The target was acylphosphatase from Eubacteriales.

Target sequence: MSKQIFTVRAHVIISGKVQDVYYRAKAREQALTLKLSGWIKNMPDGRVEGIFEGGREGVDKMIDWCRQGPARAVVTGLEIKWEEPLGDFSGFMISPTRA

Starting antibody Fv, with each chain numbered sequentially: VH: EVQLVQSGAEVKKPGSSVKVSCKASGGIFEYYIFSWVRQAPGQGLEWMGGILLLLETTNYAQKFQGRVTITADESTSTAYMELSSLRSEDTAVYYCARRNITATKYNESWGQGTLVTVSS VL: NFMLTQPHSVSESPGKTVTISCTRSSGNITSNYMYWYQQRPGSAPTTVIYVTDRRASGVPDRFSGSIDSSSNSASLTISGLKTEDEADYYCQSRGDSPLSRVFGGGTKLTVL

All structures and changes in binding described here were predicted by computation, and none was measured.

The first round tested VH Arg99→Leu in CDR-H3, and predicted binding was essentially unchanged. The arginine had lain against target Leu86 and formed a salt bridge with target Asp88, whereas leucine only grazed them. Nearby VH Ile101, Thr102 and Thr104 also lost packing, so the contacts did not explain why the replacement was tolerated. The starting design remained the parent, the best design so far and the basis for the next round.

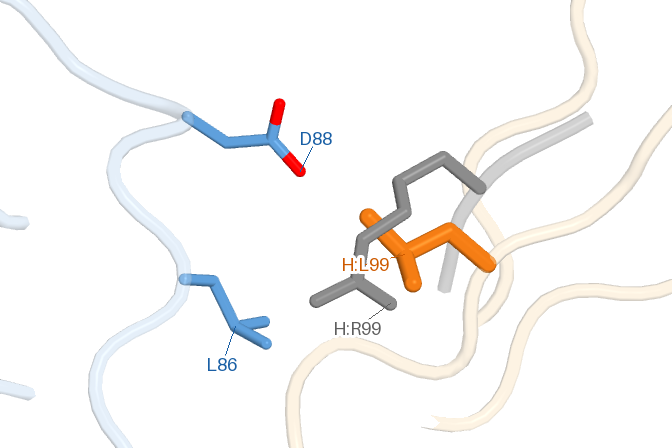
VH Arg99→Leu beside target Leu86 and Asp88, with the old side chain in gray, the new one in orange and target residues in blue. Dashes in these pictures mark polar contacts in a single prediction; the discussion ignores those that don't recur across predictions.

VL Arg94→Asn, in CDR-L3, came out level with the parent in the prediction and was not kept. Arginine had stretched along target Asp88, Phe89 and Ser90, hydrogen-bonding to the backbone of target Gly87 and Asp88. The shorter asparagine retained only the bond to Gly87. Gains elsewhere, including a bond from the VL Asp96 backbone to target Ser90, may have offset the losses.

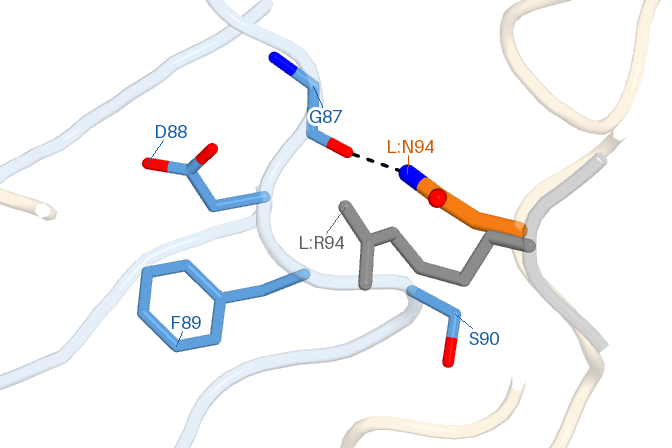
VL Arg94→Asn along the target loop from Gly87 to Ser90.

With VL Asn32→Ser in CDR-L1, the modelled interaction stayed about as strong, and the parent was retained. Asparagine had only brushed target Ser90, and serine made no lasting contact, so there was probably little to lose in this parent.

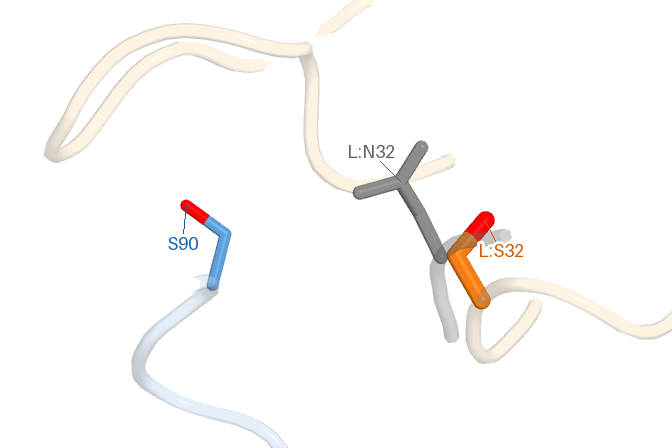
VL Asn32→Ser near target Ser90.

Round four, VL Tyr33→Phe in CDR-L1, came out far ahead in the prediction. Tyrosine had rested on target Thr7 and Gly87; phenylalanine kept both and added target Gln4, Pro85 and Leu86. Removing the hydroxyl may have let the ring settle closer without burying a polar group. VL Tyr50 also gained contact with target Leu86, although VL Arg94 lost part of its hold on the same loop. This variant became the parent.

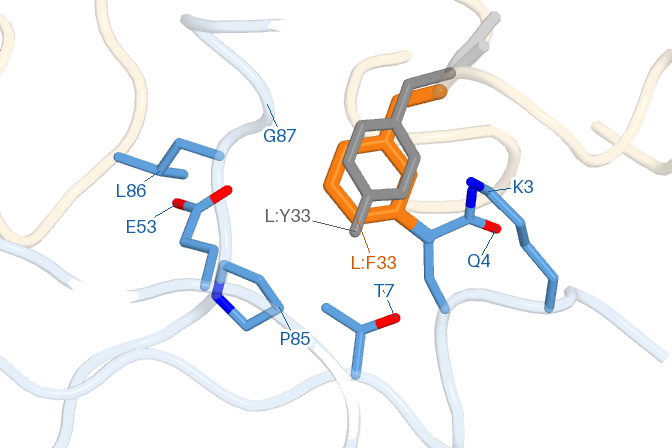
VL Tyr33→Phe among target residues including Gln4, Thr7, Pro85, Leu86 and Gly87.

The paired CDR-H3 replacements VH Asn100→Arg/Tyr106→Leu were predicted to improve binding, and both were carried forward. Asparagine had skimmed target Asp88, and arginine lightly touched both that residue and target Leu86. At VH position 106, the ring's packing against target Leu86 gave way to glancing contacts with target Glu84 and Leu86. Elsewhere, VH Tyr31 and Ile33 gained packing on target Glu49 and Asp88, respectively, and the VH Leu54 backbone bonded to target Ser95, while VL Arg94 lost its polar links to target Asp88. Added positive charge may have suited this acidic loop, but neither replacement was tested alone.

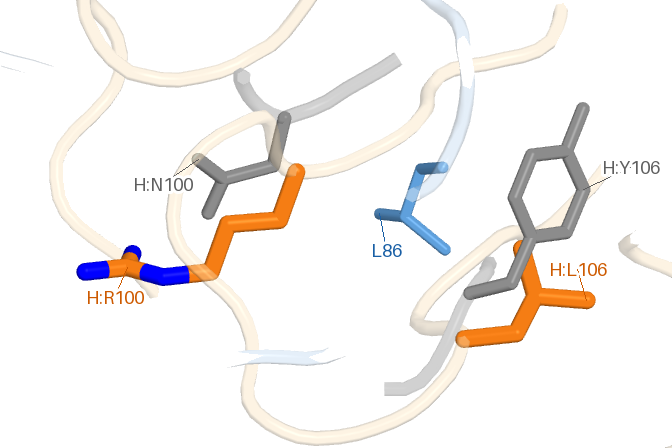
VH Asn100→Arg/Tyr106→Leu with target Leu86.

VH Ala103→Tyr, in CDR-H3, was strongly disfavored by the calculation and was discarded. The alanine backbone had hydrogen-bonded to target Glu83. The variant could not be placed reliably on the target, so crowding by the large ring remained only a possible explanation.

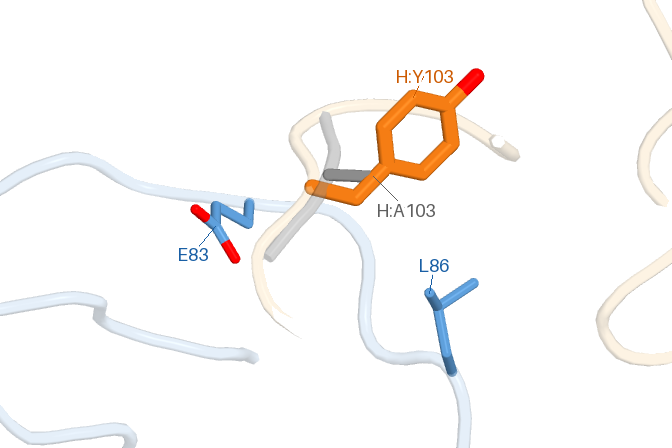
VH Ala103→Tyr near target Glu83 and Leu86.

In round seven, VL Asn32→Asp reduced predicted binding, and the parent stood. By this stage the backbones of VL Asn32 and Thr30 both hydrogen-bonded to target Gln4, and with aspartate both bonds disappeared. Since the two side chains are similar in size, the added charge may have shifted this part of CDR-L1. The earlier serine had been tested in a different parent, which limited the comparison.

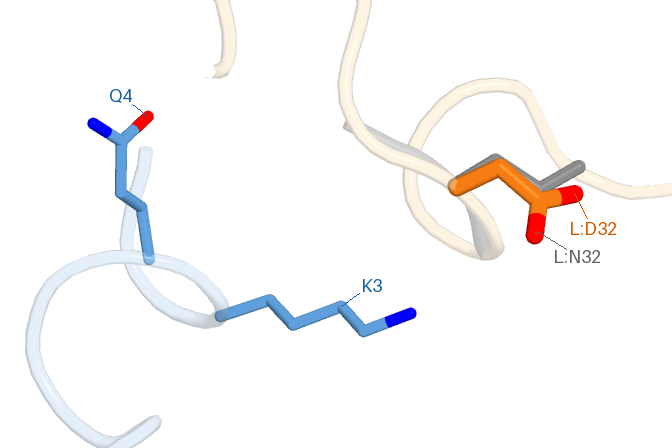
VL Asn32→Asp beside target Lys3 and Gln4.

After VH Thr57→Val/Thr102→His, the modelled interaction got much weaker, and neither replacement was kept. In CDR-H2, valine barely reached target Met93, against which threonine had packed. In CDR-H3, histidine preserved the contacts with target His11 and Trp39, added target Ile51, and hydrogen-bonded to target Glu49 and Glu83. However, VH Tyr31 lost its hold on that same Glu49, and VH Leu52 left target Phe89. The new bonds may have displaced more useful ones, though the effects of the two replacements could not be separated.

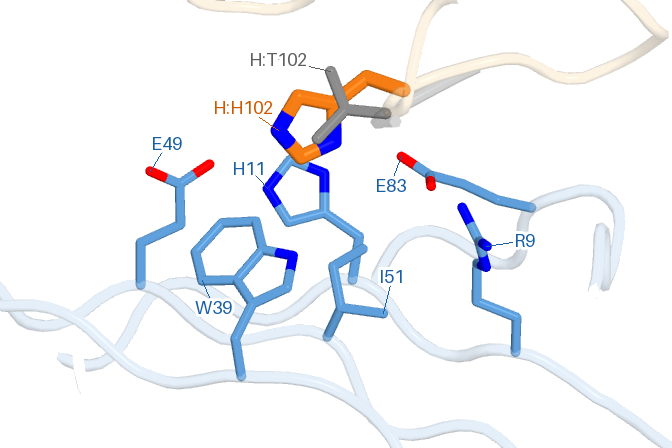
VH Thr102→His among target Arg9, His11, Trp39, Glu49, Ile51 and Glu83.

VH Ala103→Lys came out far behind in the prediction and was dropped. The backbone bond to target Glu83 survived, but lysine formed no salt bridge with it. The contacts did not account for the decline. Taken with the tyrosine result, it suggested that this position needed a small side chain.

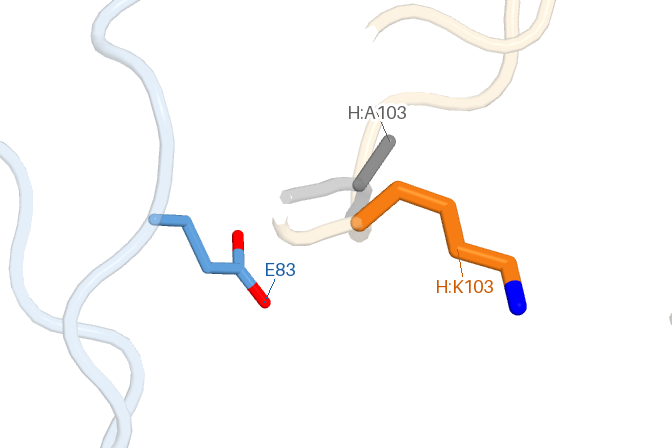
VH Ala103→Lys next to target Glu83.

Round ten introduced VH Tyr31→Lys in CDR-H1, which was predicted to impair binding. Tyrosine had both packed against target Glu49 and hydrogen-bonded to it, and lysine offered a salt bridge instead. A flexible charged side chain apparently could not make up for the ring and its hydroxyl, so tyrosine stayed.

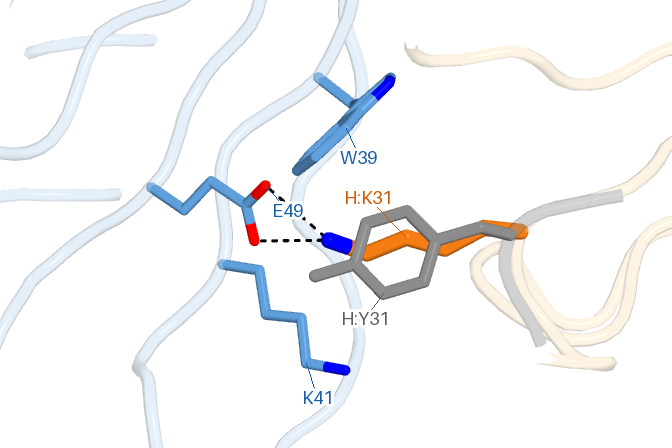
VH Tyr31→Lys with target Trp39, Lys41 and Glu49.

VH Ile33→Met, also in CDR-H1, left predicted binding about the same and was not adopted. Methionine touched target Asp88 more lightly than isoleucine had. VH Leu52 lost contact with target Phe89 while VH Thr104 gained contact with target Lys81, and these shifts may have balanced out.

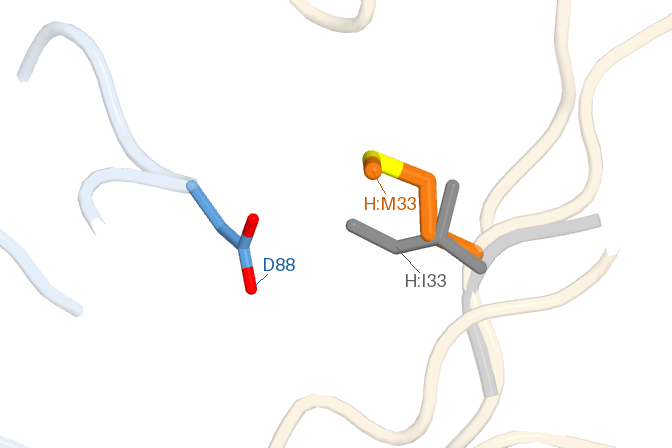
VH Ile33→Met beside target Asp88.

The charge reversal VL Arg54→Asp in CDR-L2 was neither favored nor disfavored by the calculation, so the parent was kept. A salt bridge with target Glu84 gave way to two neighboring negative charges, and VL Tyr50 and Thr52 lost hydrogen bonds. New bonds from VH Tyr31 to target Lys41, and between the backbones of VH Thr104 and target Glu84, may have compensated. The salt bridge may also have contributed little, as is common where water screens the charges.

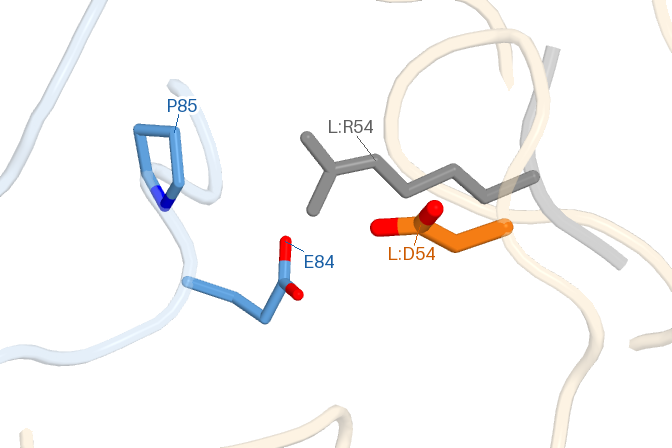
VL Arg54→Asp near target Glu84 and Pro85.

With VH Leu54→Thr in CDR-H2, the modelled interaction got weaker, and the replacement was set aside. Leucine had lain against target Trp39 and Lys41, with its backbone bonded to target Ser95. Threonine still met Trp39 but no longer packed against Lys41, which became its backbone partner instead. VH Leu52 and Leu55 both lost target Phe89, and VH Thr102 lost target Trp39. The shorter, polar side chain seemed to loosen the surrounding hydrophobic cluster.

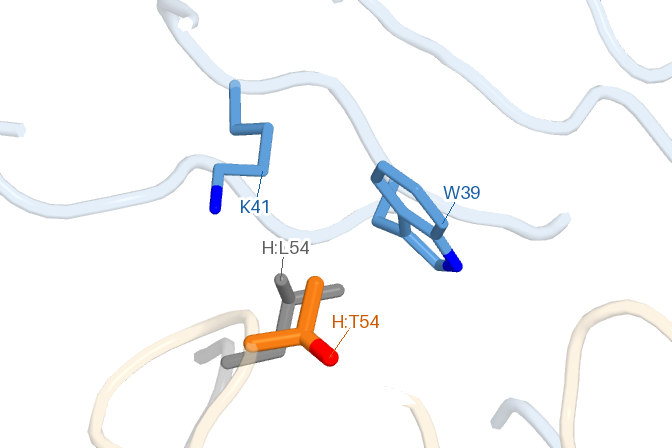
VH Leu54→Thr against target Trp39 and Lys41.

In round fourteen, VL Pro98→Thr in CDR-L3 improved predicted binding. Proline had made no persistent contact, whereas threonine sat against target Phe89 and hydrogen-bonded to the backbone of target Ser90. The backbones of VL Asp96 and Leu99 also gained bonds, to target Ser90 and the target Asp88 backbone, respectively. Releasing proline's ring constraint may have let the two loops line up. This variant became the parent.

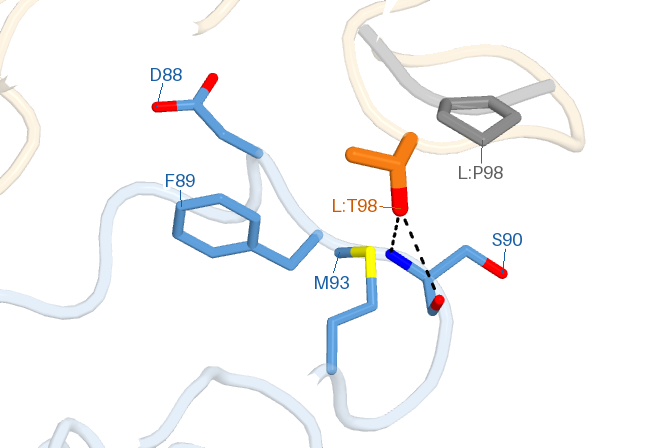
VL Pro98→Thr with target Asp88, Phe89, Ser90 and Met93.

VH Tyr31→Asn sharply reduced predicted binding and was not kept. It removed the ring and hydroxyl that had engaged target Glu49, and no dependable model of the complex emerged to show what took their place. Like the lysine result, this suggested that polarity alone could not substitute for tyrosine's shape and reach.

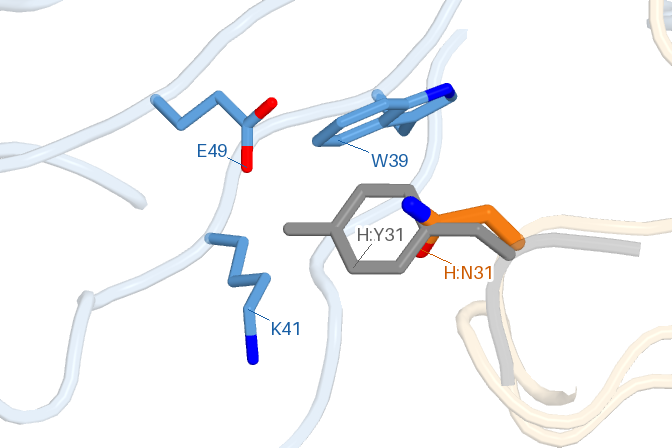
VH Tyr31→Asn, overlaid on the parent's pose, with target Trp39, Lys41 and Glu49.

The best design overall was the variant from round fourteen, which came out far ahead of the start in the prediction. It carried VH Asn100→Arg/Tyr106→Leu and VL Tyr33→Phe/Pro98→Thr, and its interface was modelled with confidence.

Final design: VH: EVQLVQSGAEVKKPGSSVKVSCKASGGIFEYYIFSWVRQAPGQGLEWMGGILLLLETTNYAQKFQGRVTITADESTSTAYMELSSLRSEDTAVYYCARRRITATKLNESWGQGTLVTVSS VL: NFMLTQPHSVSESPGKTVTISCTRSSGNITSNFMYWYQQRPGSAPTTVIYVTDRRASGVPDRFSGSIDSSSNSASLTISGLKTEDEADYYCQSRGDSTLSRVFGGGTKLTVL

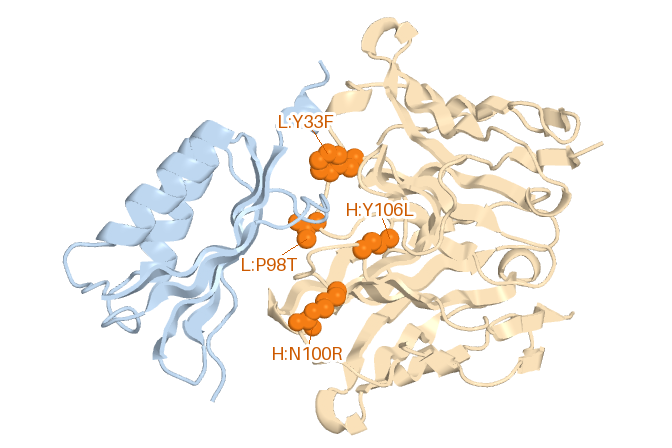
The whole final complex, with the target in pale blue, the binder in pale orange and the side chains that differ from the start as orange spheres.

Overall, the predictions favored a binder that fitted closely along the target loop from Pro85 to Ser90. That meant an aromatic ring without a hydroxyl at VL 33, and a small hydrogen-bonding residue in place of proline at VL 98. On the patch around target Trp39 and Phe89, they favored leucine at VH 54 among its hydrophobic CDR-H2 neighbors, with tyrosine at VH 31 reaching target Glu49. Alanine was preferred at VH 103, and arginine at VH 100 with leucine at VH 106 was favored as a pair.

The arginines at VH 99, VL 54 and VL 94 each tolerated the one replacement tried, which suggested that fit mattered more than any one of their polar contacts. The changes to avoid, according to the calculation, were large side chains at VH 103, lysine or asparagine at VH 31, threonine at VH 54, aspartate at VL 32, and valine at VH 57 combined with histidine at VH 102.